Editing a nanobody against an Activator of Hsp90 ATPase homologue domain

The target is an Activator of Hsp90 ATPase homologue 1/2-like C-terminal domain-containing protein from Actinomycetes.

Target sequence: MTAEQNRNRHLSAVPRDESESNPLDDAVMAEVTVRCPAPETFALFLDALADWWPLKDYSMAPGEVVDVEVDRRPGGAITEIRRDGSRARWGTLLTWEPPHRFAMDWHVTPGLEQTVITVTFKAVSPQVTKVSLVHSGWQGIDPARLGMQLGYTQGWTAILRCFTRSLESED

Starting nanobody, numbered sequentially like the target: QVQLQESGGGLVQAGGSLRLSCAASGSTFDFDYYTWYRQAPGKQREWVATMTSDGITRYASSVEGRFTLSRDNAKNTVYLQMNSLKPEDTAVYYCNLGRFMAEYWGQGTQVTVSS

This is the structural model for those sequences.
Amino acid sequence: MTAEQNRNRHLSAVPRDESESNPLDDAVMAEVTVRCPAPETFALFLDALADWWPLKDYSMAPGEVVDVEVDRRPGGAITEIRRDGSRARWGTLLTWEPPHRFAMDWHVTPGLEQTVITVTFKAVSPQVTKVSLVHSGWQGIDPARLGMQLGYTQGWTAILRCFTRSLESED
Amino acid sequence: QVQLQESGGGLVQAGGSLRLSCAASGSTFDFDYYTWYRQAPGKQREWVATMTSDGITRYASSVEGRFTLSRDNAKNTVYLQMNSLKPEDTAVYYCNLGRFMAEYWGQGTQVTVSS
């Protein structure tokens, strides 16, 4: 109910053609809670990205990716590195506010280049952090991509669970 | 590489039913999700229905209550049961298999609903 109303926040009251209706929610959201202090959680999320992200299944070249590099600065790229040495950019850091949040654009899926991923690390207590991911900007995307948006909801949830599991196995 | 094969399209009278199938071959993953789209001549492609890997389904308002998604995991196949068909349902129906960060398209199957 509320999500449907939010995705139509500028909707005209007068019916016209289907091109004026956008059924997409503006954002996809996922979050996890981890037993790790917020500054350390921020650092591990990025330092160990290539280790905890399921690269064999979820990358621009599944089965071919061996590493992900993060240039940790505003304007820095996040880049997958493949077995043959070729590279592809996932996106560019738009916001860099350690240890609290970062944001990046998303060039992984064609047509989503205007969307933004924001990841926020909030201390629930000194030893517990809530990691929240918001993938926004869907209102500017072709409304026929609703299926993709629903899949991204599932996908981001699965990705964050991989991060959680990596922290549980760390010694 | 994943390939998708749609089937089950055809000509049907208004009020009738069809079941579309989308069979996936090649490597598929537990997090794959399936989406049906349709495109009528001269119109933009529109979303019809999505089934996520954990069984959540959503339908466009124009088809909700008439169309039902289901799947057979053993056959790696998703079905779109289309009941109470209307002439405005006439379109080429496309199956899309999405996985996080990637997607694959079928060739489409024609559905024609006559009055």

All structures and outcomes here are computed predictions, untested by experiment.

The first variant changes the nanobody's Y to F at position 34 and R to L at position 58. The predicted binding call is essentially no change. F34, like the tyrosine, makes no lasting target contact. In CDR2, L58 keeps the arginine's contact with target L150 and adds L146, but the nanobody settles differently and its T50 leaves L150, perhaps offsetting that addition. The starting design remains the running best.

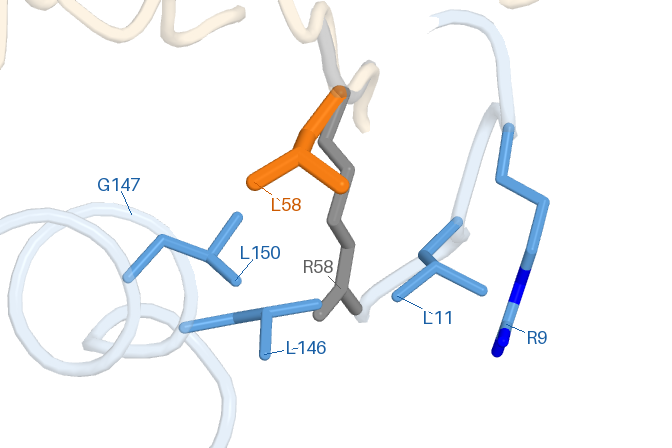
R to L at position 58 near target L146, G147 and L150, with the old binder overlaid on the new pose, the old side chain gray, the new one orange and target residues blue. Here and below, any dashes link polar atoms that lie close in one sampled model; only those that persist from model to model count as bonds in the text.

Next come F to H at position 29 and F to N at position 100. The bottom line is greatly improved predicted binding. In CDR1, H29 still rests against target D57. In CDR3, N100 retains target Y58, Y152 and G155, gives up W53, W156 and I159, and forms backbone hydrogen bonds with T109 and Y152. Nanobody D32 also gains a hydrogen bond to target Y58. A smaller residue may let CDR3 seat its backbone better, though neither edit is tested alone. Both are carried forward.

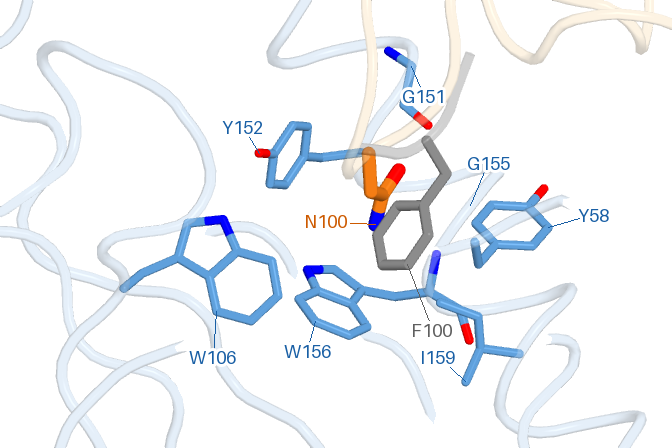
F to N at position 100, with target Y58, W106, Y152, G155 and W156.

With E to Q at position 103, predicted engagement of the target wanes sharply. This CDR3 glutamate forms a salt bridge with target R145, and without it the nanobody cannot be placed reliably. Glutamine is similar in size but neutral, so the charge probably matters. E103 stays.

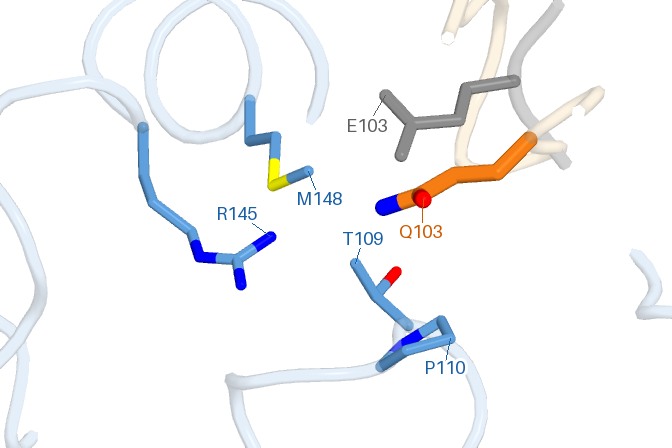
E to Q at position 103, with target T109, P110, R145 and M148.

As a result of Y to D at position 33, much predicted affinity is lost. The CDR1 tyrosine lies across G147, M148 and G151 of a target helix, whereas the variant has no dependable bound arrangement. Glycines leave a flat patch that a ring can cover and a short, charged aspartate presumably cannot. Y33 stays.

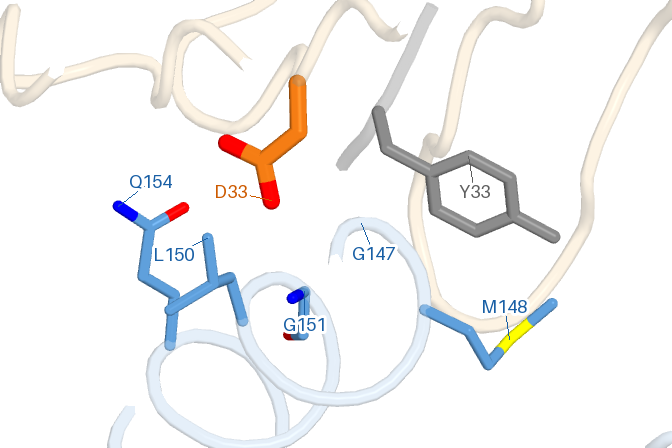
Y to D at position 33, with target G147, M148 and G151.

For the variant with R to N at position 99, predicted affinity improves. In CDR3, the arginine's salt bridge to target D57 gives way to a hydrogen bond with that residue's backbone. Contact with target Y58 persists, and nanobody N100 now reaches target W156. A short polar side chain may let the loop fit more closely, outweighing the lost charge pair. N99 joins the running best.

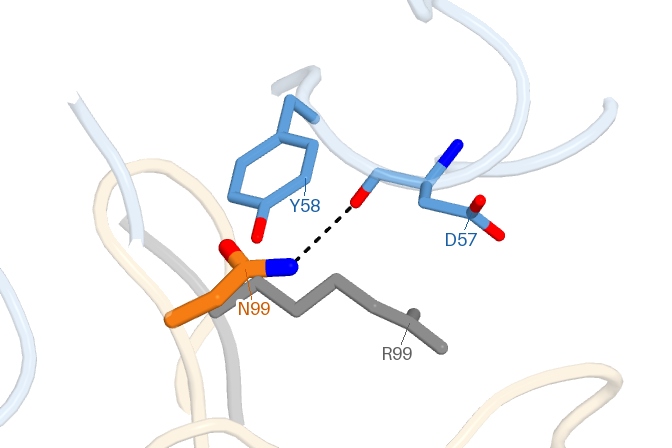
R to N at position 99, with target D57 and Y58.

Relative to the running best, T to E at position 28 with Y to P at position 59 makes the modelled interaction neither stronger nor weaker. Both positions are peripheral: T28 only grazes target K56, E28 finds no lasting partner, and position 59 has none before or after. A hydrogen bond from nanobody D54 to target Q154 appears without evident benefit. Neither edit is kept.

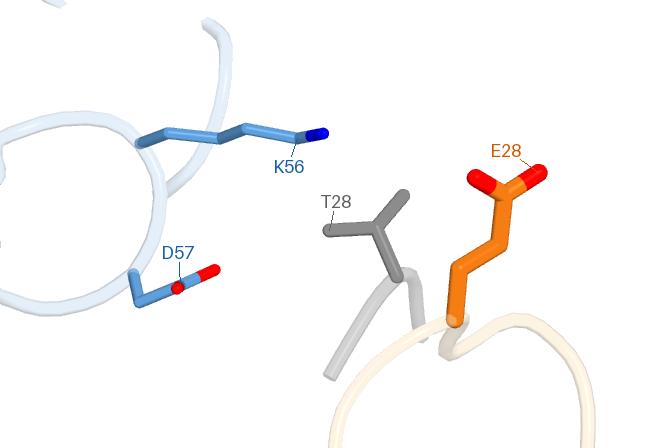
T to E at position 28, with target K56 and D57.

The predicted binding call for T to F at position 50 with M to L at position 101 is a gain. In CDR2, the threonine meets only target G147, while phenylalanine also covers L146 and L150. In CDR3, leucine occupies methionine's largely aromatic pocket of target W53, Y58, S59, W90, W106 and V108. New hydrogen bonds link nanobody Y37 to target R145 and the N100 backbone to target W106. Wider hydrophobic coverage and a less flexible pocket residue could each help. Both edits are carried forward.

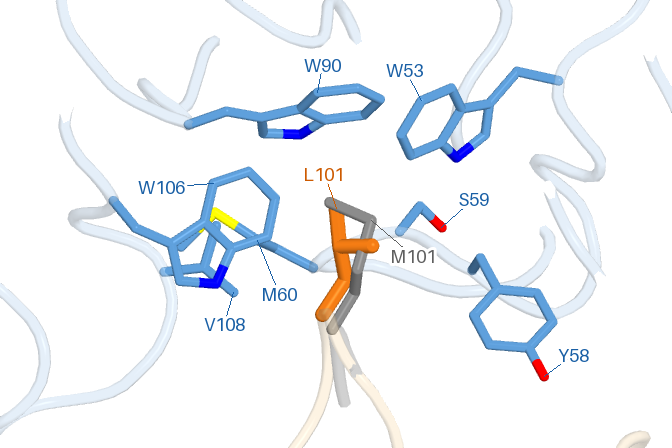
M to L at position 101, with target W53, Y58, S59, W90, W106 and V108.

The bottom line on D to L at position 54 with N to R at position 100 is far poorer predicted binding. No credible complex emerges. In the running best, D54 of CDR2 leans on target Q154, and N100 nestles among target Y58, Y152, G155 and W156. A long, charged arginine may not fit there, but the edits' effects cannot be separated. Both are discarded.

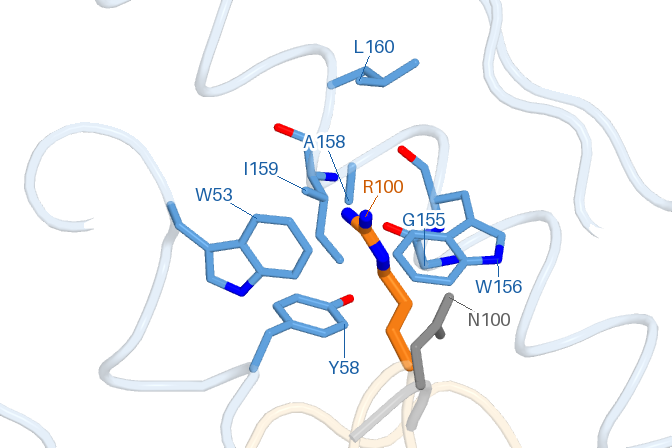
N to R at position 100, overlaid on the earlier design's pose, with target W53, Y58, G155, W156 and I159.

With F to S at position 50 and Y to L at position 104, predicted engagement wanes. Serine only brushes target G147, leaving L146 and L150, and L104 loses the tyrosine's faint contact with target P62. The nanobody repositions, and its Y37 hydrogen bond to target R145 disappears. Removing the ring at 50 seems the likelier cause, since it buries more surface. The running best stands.

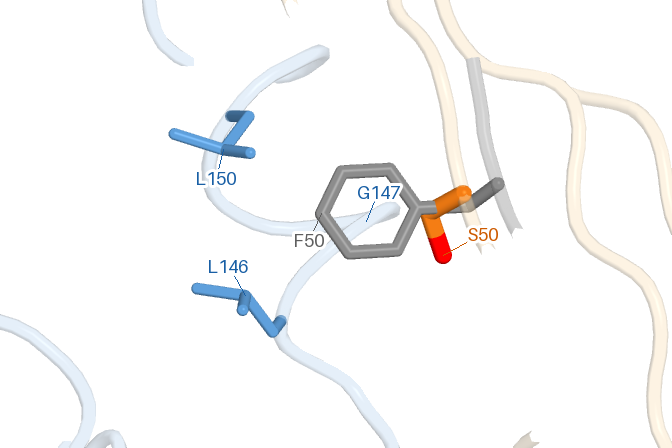
F to S at position 50, with target L146, G147 and L150.

As a result of N to W at position 96 and Y to E at position 104, predicted affinity falls steeply. In CDR3, tryptophan touches target R7, R145 and M148 but forfeits the asparagine's hydrogen bond to R145, while E104 has no regular partner. Nanobody Y37 and N100 lose hydrogen bonds to target R145 and W106 respectively, and nanobody D30 approaches the like-charged target D57. The extra bulk apparently cannot compensate for the disturbed polar network. Neither edit is kept.

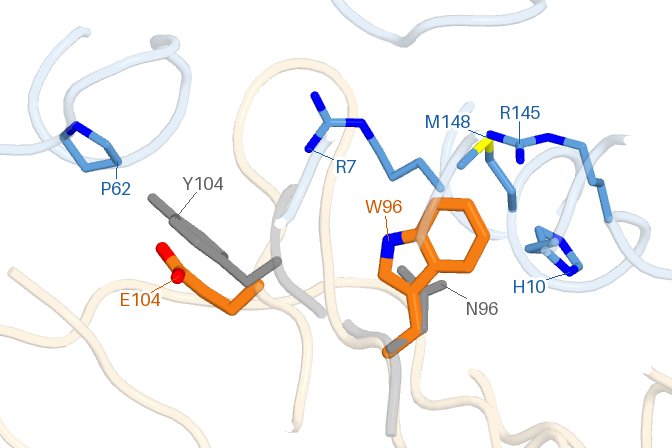
N to W at position 96 and Y to E at position 104, with target R7, P62, R145 and M148.

For the variant with H to W at position 29 and I to Y at position 56, predicted affinity holds about steady. W29 abandons the histidine's contacts with target D57 and P62. In CDR2, Y56 keeps the isoleucine's contact with target L150 and adds R9. These changes may cancel, or both may matter little. The running best is unchanged.

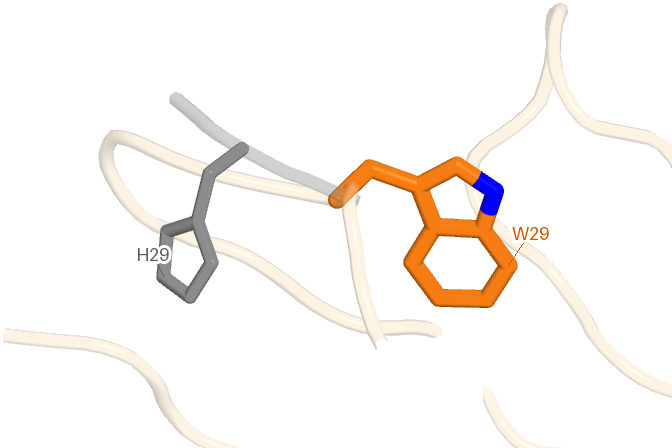
H to W at position 29, with the old binder overlaid on the new pose.

Relative to the running best, Y to T at position 33 with D to L at position 54 makes the modelled interaction weaker. Threonine hydrogen bonds to the backbone of target G147 but no longer covers M148 or G151. L54 still meets target Q154, while nanobody T52 and I56 leave target L150 and the Y37 bond to target R145 breaks. The new polar contact seems a poor substitute for the ring, though L54 may contribute to the decline. Both edits are dropped.

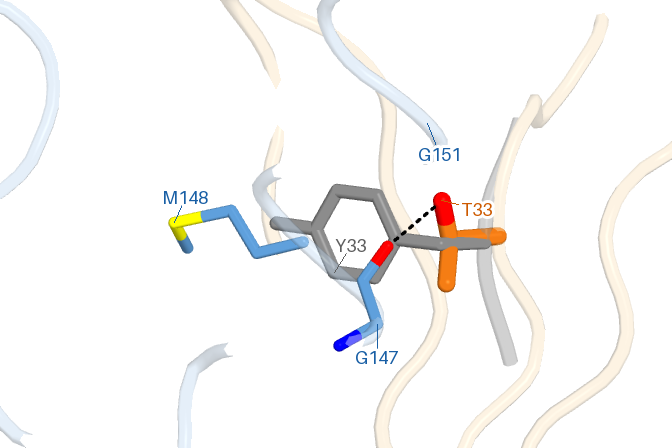
Y to T at position 33, with target G147, M148 and G151.

The predicted binding call for Y to I at position 33 with F to H at position 50 is a large loss. I33 keeps target G147 and G151 but misses M148, and the smaller, more polar H50 keeps G147 and L150 but misses L146. Nanobody Y37 again loses its bond to target R145. Thinner coverage of this helix is a plausible explanation, and Y33 and F50 remain.

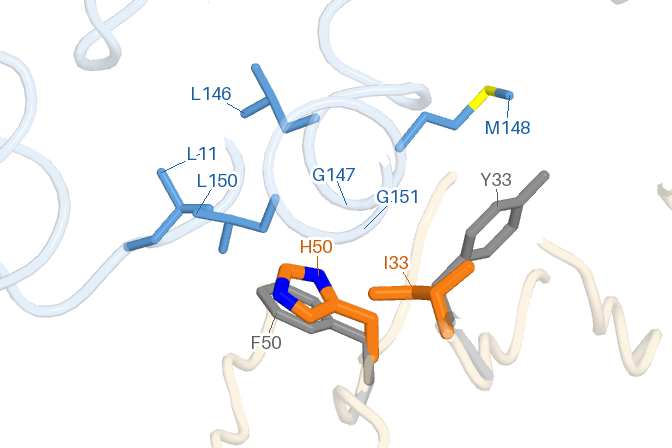
Y to I at position 33 and F to H at position 50, with target L146, G147, M148, L150 and G151.

The bottom line on T to S at position 28 with E to S at position 103 is much poorer predicted binding. S28 skims target K56 just as threonine does. S103 forms no replacement for the salt bridge, and target R145 also loses its bond with nanobody Y37. Together with the glutamine result, this points to a need for negative charge at 103. Neither edit is kept.

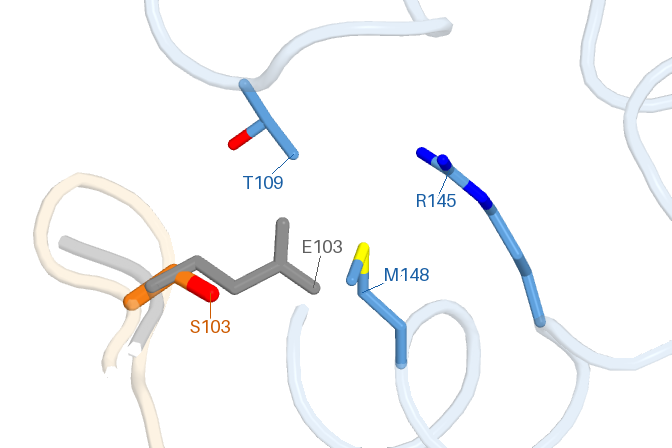
E to S at position 103, with target T109, R145 and M148.

With Y to H at position 59, predicted engagement persists essentially unchanged. Either ring makes only glancing contact with target E20, suggesting a tolerant position at the rim. Y59 stays.

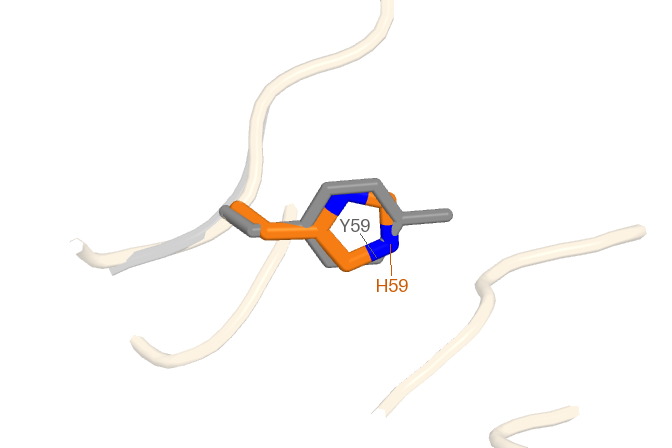
Y to H at position 59 of the nanobody.

As a result of Y to L at position 33 and A to P at position 102, predicted affinity drops heavily. The variant has no trustworthy placement on the target. Leucine lacks the flat ring that covers target G147, M148 and G151. A102 lightly touches target S59, P62 and V108, and proline there could distort CDR3 beside its pocket residue. Either edit might be responsible, and both are discarded.

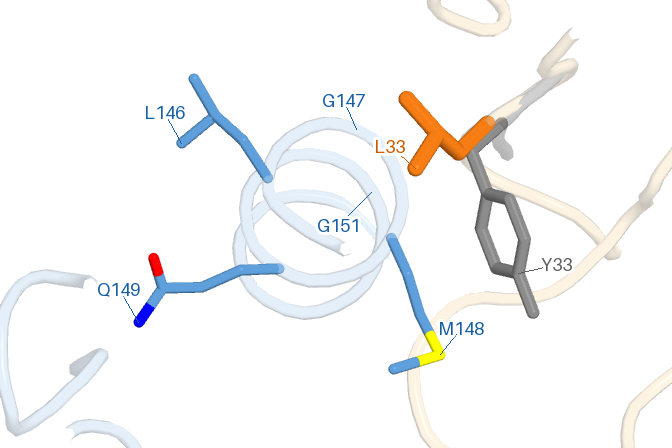
Y to L at position 33, overlaid on the earlier design's pose, with target G147, M148 and G151.

For the variant with T to K at position 52 and L to I at position 101, predicted affinity declines sharply. The binding arrangement becomes too uncertain to read. In CDR2, lysine brings length and charge where threonine sits against hydrophobic target L150. Isoleucine branches nearer the backbone than leucine or methionine and may fit the pocket around target W53 and W106 poorly. Neither effect is isolated, and neither edit is kept.

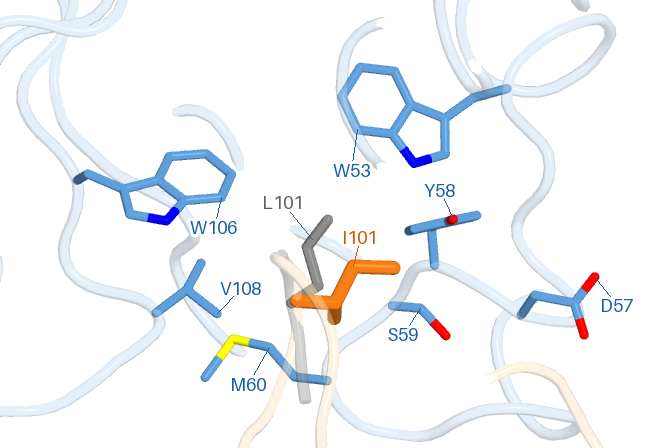
L to I at position 101, overlaid on the earlier design's pose, with target W53, Y58, S59, W106 and V108.

The overall best carries H29, F50, N99, N100 and L101. It is predicted to bind far better than the starting nanobody, with a confidently modelled interface.

Final sequence: QVQLQESGGGLVQAGGSLRLSCAASGSTHDFDYYTWYRQAPGKQREWVAFMTSDGITRYASSVEGRFTLSRDNAKNTVYLQMNSLKPEDTAVYYCNLGNNLAEYWGQGTQVTVSS

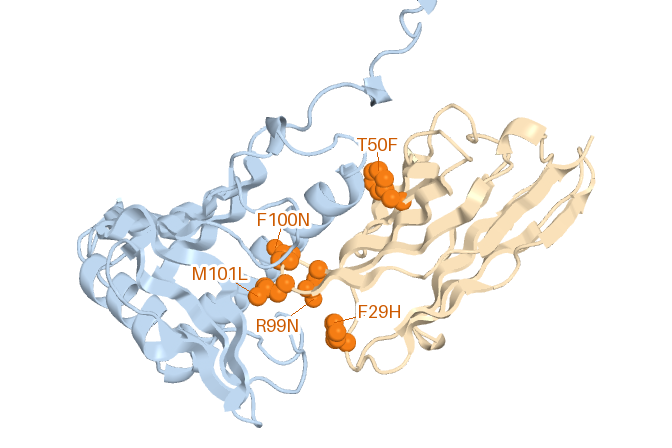
The final complex, with the target pale blue, the nanobody pale orange and side chains that differ from the start as orange spheres.

The predictions favor a binder with broad aromatic side chains, Y33 and F50, over the target helix from L146 to G151. In CDR3, they favor leucine, or the original methionine, at 101 in the pocket lined by target W53, Y58, W90 and W106. Compact asparagines at 99 and 100 accompany backbone hydrogen bonding with target D57, W106 and Y152. Target R145 is best served by a negative charge at binder position 103, supported by hydrogen bonds from Y37 and N96.

The clearest things to avoid, each tested alone, are neutralizing binder E103 and putting aspartate at 33. Paired edits also argue against other nonaromatic residues at 33, small or polar ones at 50, tryptophan at 96, arginine at 100, lysine at 52, isoleucine at 101 and proline at 102, although individual blame is uncertain. Binder positions 28, 34, 56, 58 and 59 appear tolerant, but the edits tried there bring no predicted gain.